How does a binder grip a surface where an exposed β-strand and a few hydrophobic side chains lie among many acidic ones? It has to satisfy backbone hydrogen bonds and cover nonpolar patches without stranding charges away from water. The target here is a bacterial fatty acid kinase subunit A-like middle domain-containing protein, possibly just one domain of it, and the binder is a 125-residue nanobody. All structures and binding outcomes below are computed predictions, and none is a measurement.

Target sequence: MGVNSIDAEDDQFAYRYDTQLLIDRRDKDLDEDEISDYITENFEGNSLIAAGDEDLVKIHFHTNEPWKVLEYCNTVGEIYDIVVEDMIRQSNGLQG

Starting nanobody: DVQLVESGGGLVNPGGSLRLSCAASGRTSSINIMGWFRQAPGKEREFVVAITGPGETFDAVSLEGRFTISRDNAKNTVYLQINSLRPEDTAVYYCASGKTMVISLGKNTQKYDYWGQGTLVTVSS

Folding the sequences together gives this model.
Amino acid sequence: MGVNSIDAEDDQFAYRYDTQLLIDRRDKDLDEDEISDYITENFEGNSLIAAGDEDLVKIHFHTNEPWKVLEYCNTVGEIYDIVVEDMIRQSNGLQG
Amino acid sequence: DVQLVESGGGLVNPGGSLRLSCAASGRTSSINIMGWFRQAPGKEREFVVAITGPGETFDAVSLEGRFTISRDNAKNTVYLQINSLRPEDTAVYYCASGKTMVISLGKNTQKYDYWGQGTLVTVSS
Repeated sequence: MGVNSIDAEDDQFAYRYDTQLLIDRRDKDLDEDEISDYITENFEGNSLIAAGDEDLVKIHFHTNEPWKVLEYCNTVGEIYDIVVEDMIRQSNGLQG
Repeated sequence: DVQLVESGGGLVNPGGSLRLSCAASGRTSSINIMGWFRQAPGKEREFVVAITGPGETFDAVSLEGRFTISRDNAKNTVYLQINSLRPEDTAVYYCASGKTMVISLGKNTQKYDYWGQGTLVTVSS
């Protein structure tokens, strides 16, 4: 009964890739508000979580073009712990 | 419009547990993320935990895993299980939701589309 509520694939598959990464500060302080604004204004997606402070920001985003988001984040700071998962393949029982 | 209604707050002893609920109603199709924040007396509101539609969870490292979020999509409801309660967990707990969630650690600026009215948790000393 309760398992059905958490297994719902109702994220619409409108945005295929679950993209997560960390951004470490290089020279300039990070600004999670600014990073979030840029992502929402320039890339199509949903479920954006931008969490952090001036030294470290974690990004979670559902998008069809994760490579574009990663490229932008790399201009902001040092990116690492990068995970991109294909939610459509996973919903079909495949590796993604 | 989306309405968020929290429940389950109350007075508990240290070391105890409590489960909070947040029911969403209205135009819930505009919600991708739901989460919990809290505000202790004299403190700024701080992030506790969030969950996405597929069930991915994000929690504040400082809470040492004592706070667990779960979601019942059929009921448009999220739950916050709080274990090993401490007096410093005393706060008003707020449910929040939206398409985007920005979490500013150590800062006051937090913007989310919808907020509940809050439910008070008091841990006796």

Residues are numbered sequentially along each chain, without an antibody numbering scheme. At the outset, the nanobody's CDR3 loop pairs backbone to backbone with the target strand around Ala50, while CDR2 lies near target Lys58, His60 and His62. Every replacement is in the nanobody, and each variant is compared with the parent sequence, the best design up to that point.

Q: Do isoleucine in place of Val102, asparagine in place of Ser104 and valine in place of Gly106, all in CDR3, help or hurt?

A: They are predicted to hurt badly. In the parent, Val102 rests against target Glu32 and Asp33, Ser104 hydrogen-bonds to that Glu32, and Gly106 has no lasting partner. The variant cannot be placed reliably on the target, so its contacts cannot show which replacement is responsible.

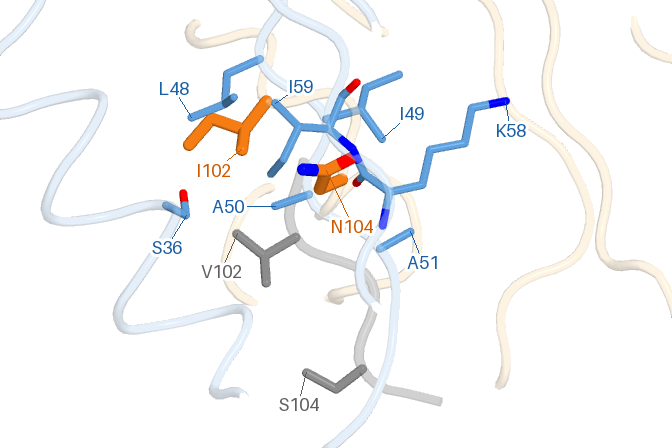
Isoleucine in place of Val102 and asparagine in place of Ser104 are overlaid on the parent's pose near target Ser36, Leu48 and Ala50, with old side chains gray, new ones orange and target residues blue. Only one of the repeated predictions is pictured each time, with dashes for its possible hydrogen bonds; the text goes by what most predictions agree on, which may be fewer bonds.

Q: What is the net effect on binding of methionine in place of Phe58, asparagine in place of Ser104 and valine in place of Tyr112?

A: A large predicted gain, and this variant becomes the parent. In CDR2, Met58 keeps phenylalanine's packing against target Ile49 and Lys58 but leaves His60. Asn104 retains the hydrogen bond to target Glu32 and adds another involving backbone. Position 112 stays clear of the target. A flexible methionine and a longer polar side chain may fit better, but the credit cannot be divided.

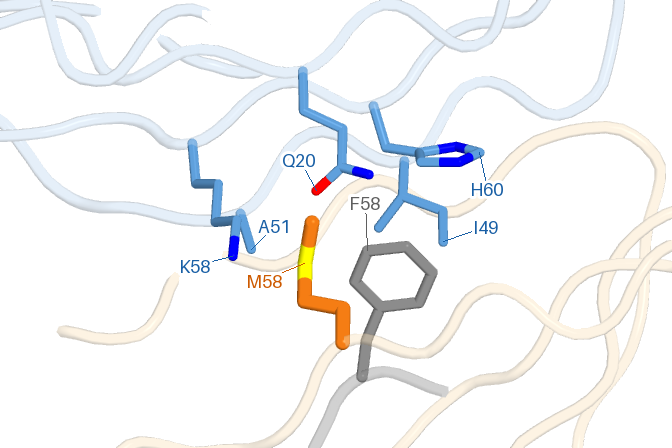
Methionine in place of Phe58, with target Ile49, Lys58 and His60.

Q: What follows for target engagement from tyrosine in place of Thr52, isoleucine in place of Gly53 and threonine in place of Gly106?

A: Much weaker engagement is predicted. Thr52 in CDR2 touches target His60, while tyrosine also reaches Ser47 and hydrogen-bonds to His62. Ile53 loses glycine's faint contact with target Gln12, and Thr106 bonds to target Glu54. Yet the pose moves, and nanobody Pro54 comes away from target His62 and Met87. Added bulk may be crowding the loops.

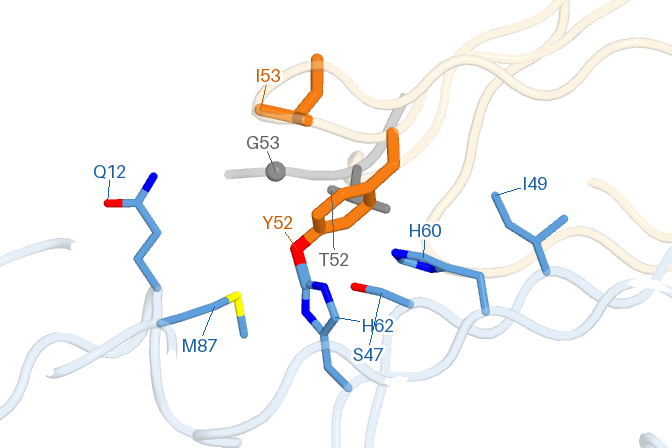
Tyrosine in place of Thr52 and isoleucine in place of Gly53, with target Gln12, Ser47, His60 and His62.

Q: How should tryptophan in place of Ile103 rank against the parent sequence?

A: About level in predicted binding, so the parent stays. Both residues make backbone hydrogen bonds to target Ala50 and Gly52, which need no particular side chain. Tryptophan extends the packing from target Ala51 to Gly52, but the nanobody shifts and its neighbouring residues lose contacts, perhaps cancelling any benefit.

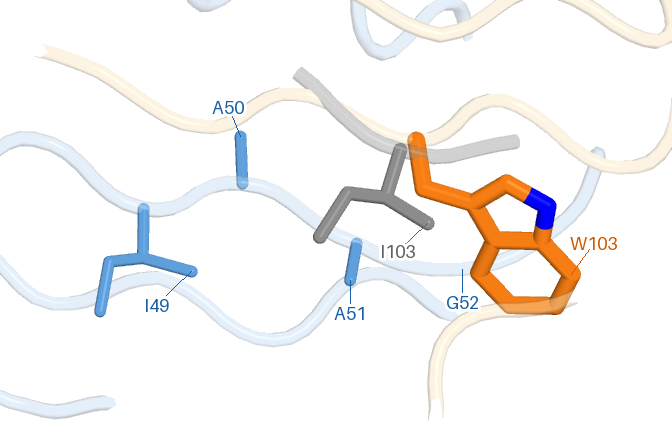
Tryptophan in place of Ile103, with target Ala50, Ala51 and Gly52.

Q: Do glutamine in place of Gly53 and phenylalanine in place of Met101 help or hurt?

A: Neither, according to the prediction, and they are not kept. Gln53 finds no steady partner. In CDR3, Phe101 preserves the backbone bonds to target Leu48 and Ala50 and adds packing on Ile49. As at position 103, the strand pairing appears to tolerate an aromatic ring without profiting from it.

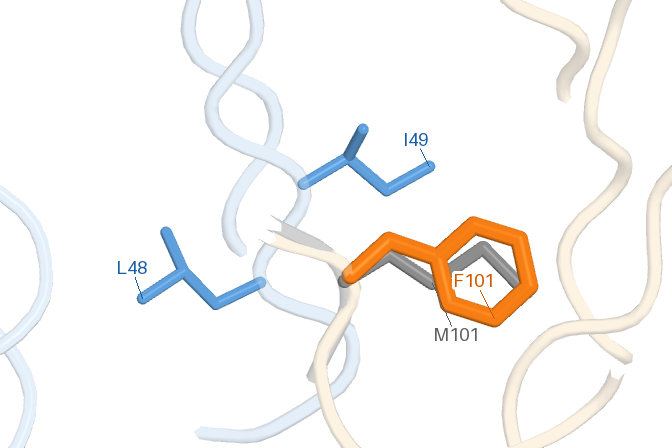
Phenylalanine in place of Met101, with target Leu48 and Ile49.

Q: What is the net effect of tyrosine in place of Val102?

A: A net loss in predicted binding. Valine sits against Glu32, Asp33 and Ser36 of a target helix. Tyrosine keeps only Ser36 of these, reaching instead to target Leu48 and hydrogen-bonding to Thr40. The pose shifts, and nanobody Asn104 trades its bonds to target Glu32 for Asp31 and Asp33. The ring is probably too large for this space between helix and strand.

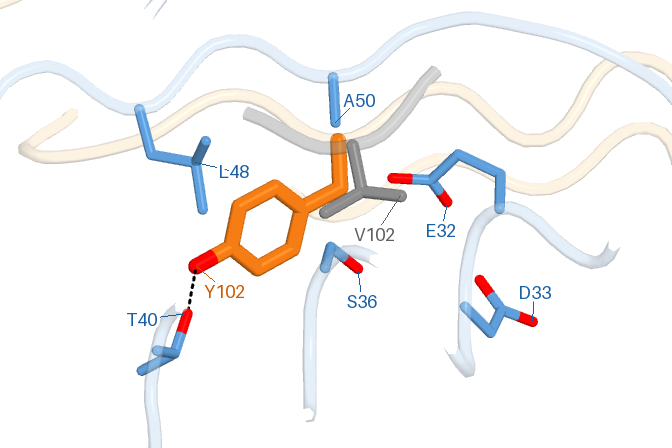
Tyrosine in place of Val102, with target Glu32, Ser36, Thr40 and Leu48.

Q: What consequence would you predict for leucine in place of Pro54?

A: Probably no change in engagement, and proline stays. This CDR2 proline touches target Gln12, Phe13, His62 and Met87, whereas leucine holds only the last two. Nonpolar cover over those two may be enough.

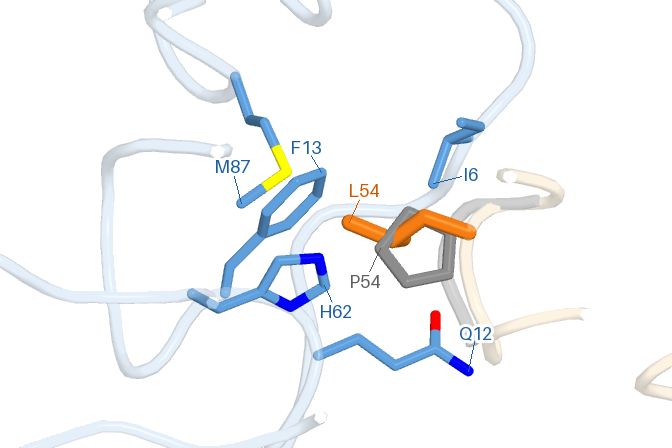
Leucine in place of Pro54, with target Gln12, Phe13, His62 and Met87.

Q: Where should tyrosine in place of Asn32, in CDR1, rank against the parent?

A: Level with it in modelled binding, so the parent is retained. Asparagine leans on target Ser47, and tyrosine spreads to Asp11 and Asn46 as well. Covering these polar loop residues may return no more than it costs to strip them of water.

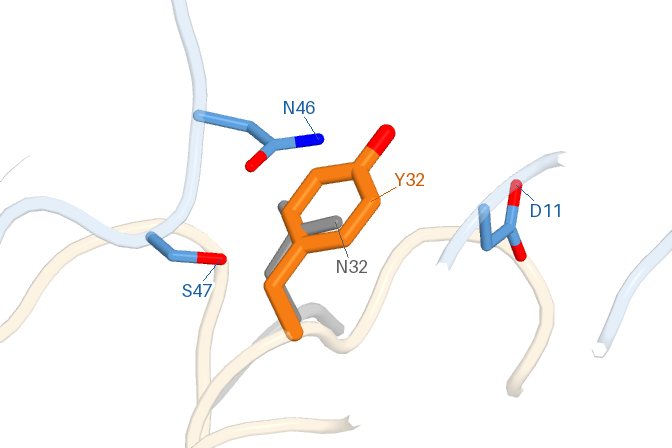
Tyrosine in place of Asn32, with target Asp11, Asn46 and Ser47.

Q: Do asparagine in place of Glu56 and isoleucine in place of Val102 help or hurt?

A: They are predicted to help, and both enter the parent sequence. Glu56 in CDR2 holds a negative charge beside target Asp18, and neutral asparagine turns that repulsion into a hydrogen bond. Ile102 keeps target Glu32 and Ser36 while exchanging Asp33 for hydrophobic Leu48. Nanobody Lys107 also gains salt bridges to target Asp31 and Asp33. Either replacement could contribute. With Ile102 and Asn104 now accommodated together, Val106 becomes the likeliest cause of the first variant's trouble.

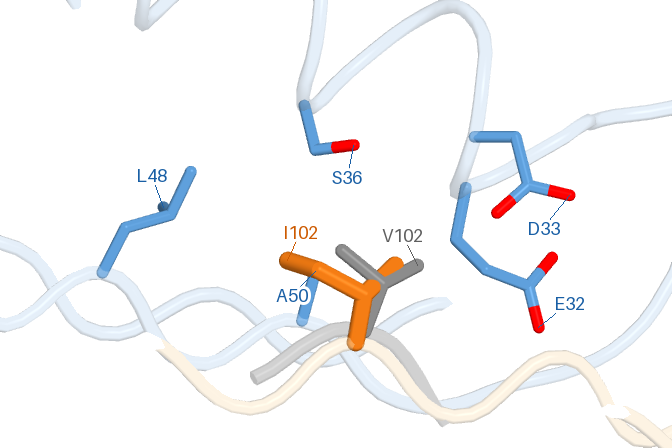
Isoleucine in place of Val102, with target Glu32, Asp33, Ser36 and Leu48.

Q: What is the net effect of serine in place of Asn104, asparagine in place of Thr109 and asparagine in place of Lys111?

A: A predicted loss. Serine still hydrogen-bonds to target Glu32, but lacks asparagine's backbone bond there and its bond to Asp33. Asn111 gives up lysine's salt bridge to that same aspartate, and position 109 is out of contact either way. A thinner polar network is a plausible cause, though no replacement is isolated.

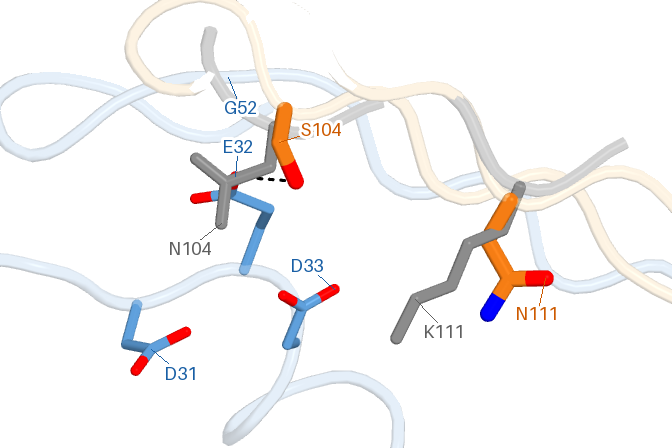
Serine in place of Asn104 and asparagine in place of Lys111, with target Asp31, Glu32 and Asp33.

Q: How would you expect arginine in place of Ser29 to affect engagement?

A: Probably no change is the prediction, and serine remains. This CDR1 serine has no stable contact, and arginine only grazes target Glu9. So loose an encounter between charges presumably adds little.

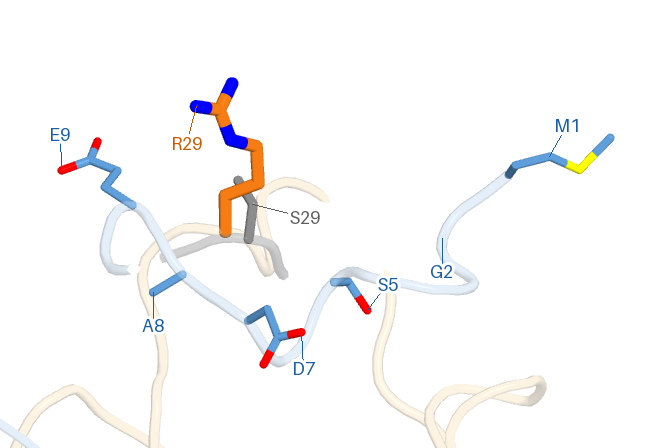
Arginine in place of Ser29, with target Asp7 and Glu9.

Q: How should tyrosine in place of Lys107 rank against the parent?

A: Below it in predicted binding. The CDR3 lysine forms salt bridges with target Asp31 and Asp33, while tyrosine settles on nothing. Because this replacement comes alone, it is good evidence that a positive charge suits this acidic patch.

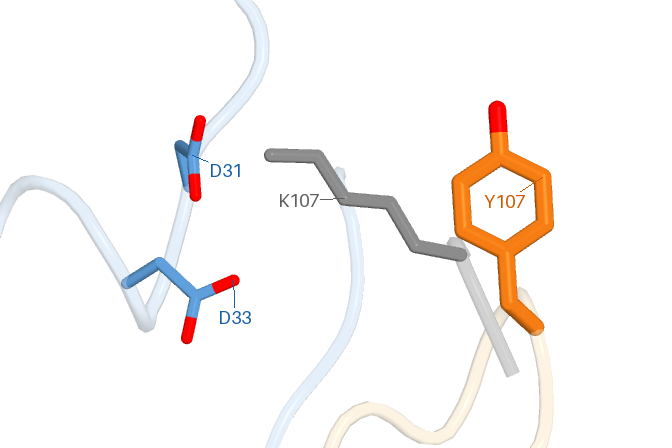
Tyrosine in place of Lys107, with target Asp31 and Asp33.

Q: Do glycine in place of Ser29 and asparagine in place of Thr109 help or hurt?

A: The prediction is that they hurt. Position 29 remains out of contact, and Asn109 merely brushes target Asp33, where threonine had no partner. The contacts do not explain the loss, although both variants containing Asn109 have fallen below the parent.

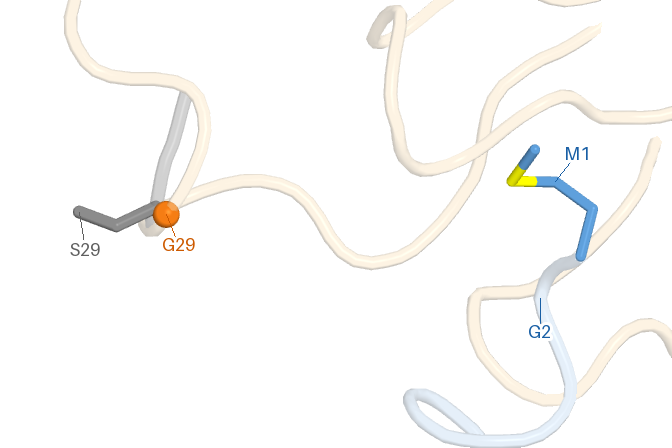
Glycine in place of Ser29, with target Met1 and Gly2.

Q: What is the net effect of proline in place of Ile33, in CDR1?

A: A large loss in predicted binding. Proline touches target Ser47 and Ile49 just as isoleucine does, but the pose changes. Nanobody Asn56 stops packing on target Asp18, and nanobody Lys107 loses its bridge to target Asp33. Proline restricts the backbone and lacks an amide hydrogen, so it may distort the support for the other loops.

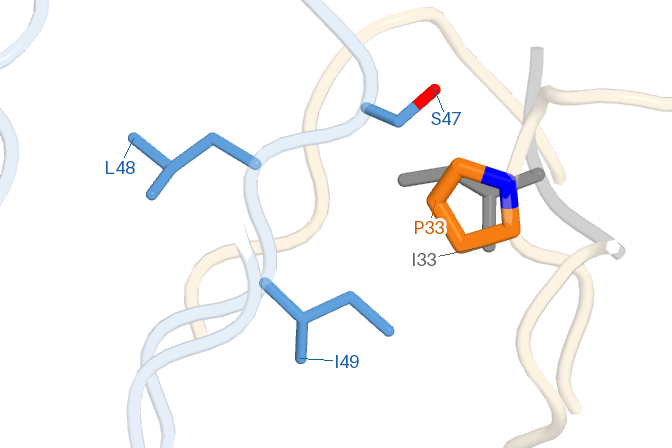
Proline in place of Ile33, with target Ser47, Leu48 and Ile49.

Q: What do you predict for alanine in place of Ser29, glutamine in place of Asn32 and isoleucine in place of Thr52?

A: Probably much weaker engagement. Ala29 touches nothing, and Gln32 turns a faint contact with target Asn46 into packing. Ile52 adds target Ile49 and His60 to threonine's His62, but nanobody Pro54 leaves target His62 and Met87, as it does with Tyr52. That repetition suggests crowding at position 52, though neither enlargement is tested alone.

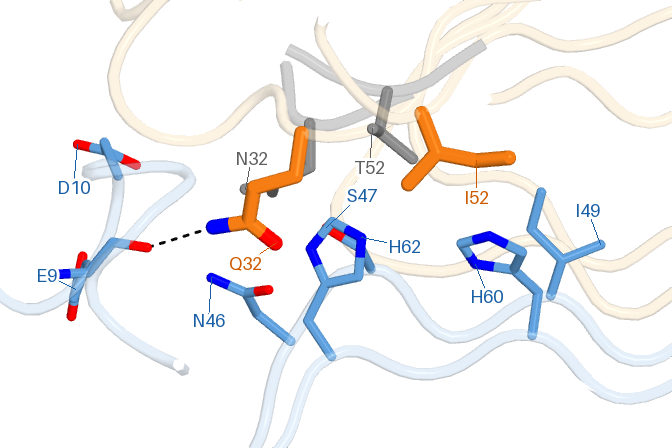
Isoleucine in place of Thr52 and glutamine in place of Asn32, with target Asn46, Ile49, His60 and His62.

Q: Where does lysine in place of Ser29 rank against the parent?

A: Level in computed binding, and it is not adopted. Like serine, lysine makes no lasting contact. Together with the arginine result, this suggests that positive charge does little here, however acidic the target is overall.

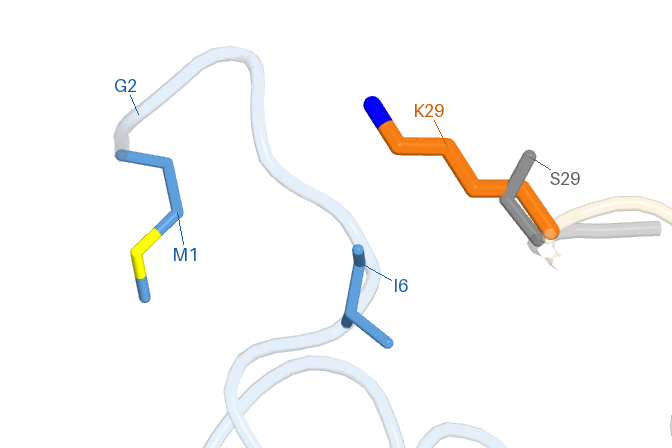
Lysine in place of Ser29, with target Met1, Gly2 and Ile6.

Q: Do arginine in place of Asp59 and leucine in place of Lys111 help or hurt?

A: Neither is the prediction, so the parent stands. Position 59 in CDR2 keeps its backbone hydrogen bond with target Lys58 despite the charge reversal. Leu111 forfeits the salt bridge to target Asp33. That bridge seems more dispensable than those of nanobody Lys107, unless the two replacements offset each other.

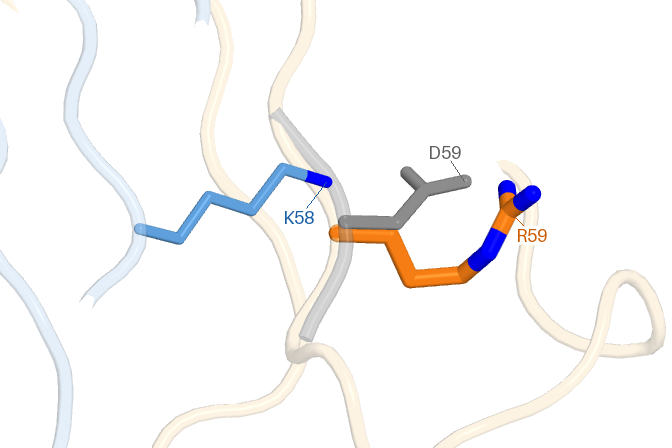
Arginine in place of Asp59, with target Lys58.

Q: What is the net effect of lysine in place of Leu105, in CDR3?

A: A predicted gain, and the variant becomes the parent. Lysine keeps the backbone pairing and packing with target Gly52, but drops leucine's contacts with Glu32 and Asp53. Framework Phe47 of the nanobody now meets target Ala51. Lys105 forms no salt bridge, so the contacts leave the gain largely unexplained. It may reflect longer-range attraction to nearby acidic residues.

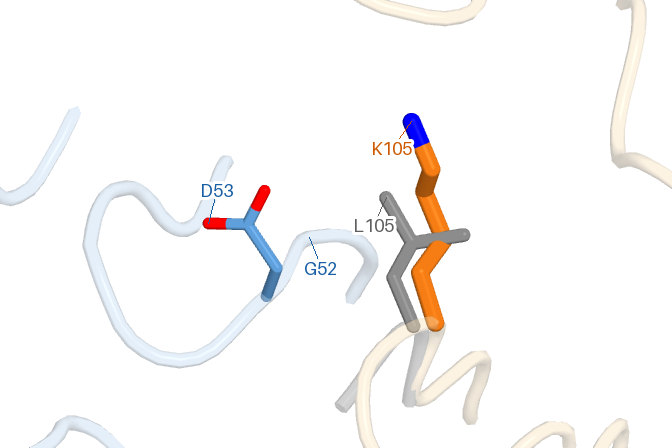
Lysine in place of Leu105, with target Gly52 and Asp53.

Q: What consequence do you expect from arginine in place of Ser29, methionine in place of Ile102 and isoleucine in place of Asn104?

A: Much weaker predicted engagement. Arg29 has no partner. Met102 keeps target Ser36 but exchanges Glu32 and Leu48 for Asp33. Ile104 lies against target Glu32 and Asp33 without asparagine's hydrogen bond, and nanobody Lys107 loses its bridge to target Asp31. Since Arg29 alone made little difference earlier, the CDR3 pair is the likely cause, perhaps by covering carboxylates with nonpolar groups.

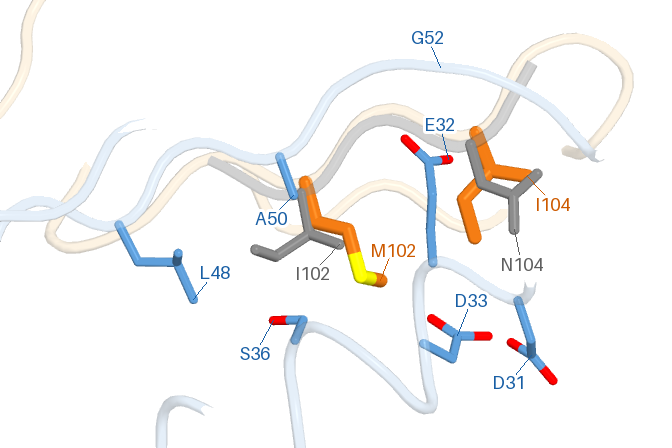
Methionine in place of Ile102 and isoleucine in place of Asn104, with target Glu32, Asp33, Ser36 and Leu48.

The best design overall is the variant that introduces Lys105, which also carries Asn56, Met58, Ile102, Asn104 and Val112. Its interface is modelled with confidence, and it is predicted to bind far better than the starting nanobody.

Final sequence: DVQLVESGGGLVNPGGSLRLSCAASGRTSSINIMGWFRQAPGKEREFVVAITGPGNTMDAVSLEGRFTISRDNAKNTVYLQINSLRPEDTAVYYCASGKTMIINKGKNTQKVDYWGQGTLVTVSS

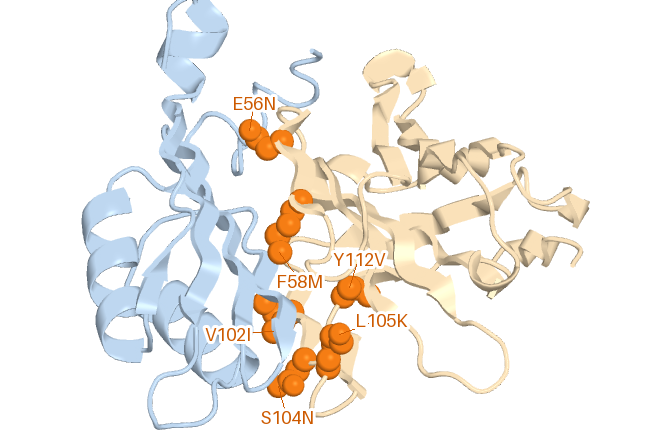
The final complex, with the target pale blue, the nanobody pale orange and side chains that differ from the start shown as orange spheres.

The predictions favor a binder whose positions 101, 103 and 105 pair through their backbone with target Leu48, Ala50 and Gly52. Aromatic rings at 101 and 103 bring no evident benefit. Binder position 102 suits a branched aliphatic side chain such as isoleucine, while isoleucine at 33 and methionine at 58 cover target Ile49.

Around this core, the predictions favor polar partners for the target's acids: asparagine at binder position 104 for Glu32, a neutral hydrogen-bonding residue at 56 for Asp18, lysine at 107 for Asp31 and Asp33, and lysine at 105 near Asp53. Binder position 54 works with proline or leucine over target His62 and Met87.

They argue against proline at binder position 33, tyrosine at 102 and removing the charge at 107. Less certainly, because these replacements come in groups, they disfavor enlarging Thr52 or Gly106, a nonpolar residue at 104 and asparagine at 109. Extra contacts often fail to improve predicted binding here, especially when making them moves the nanobody off its existing partners.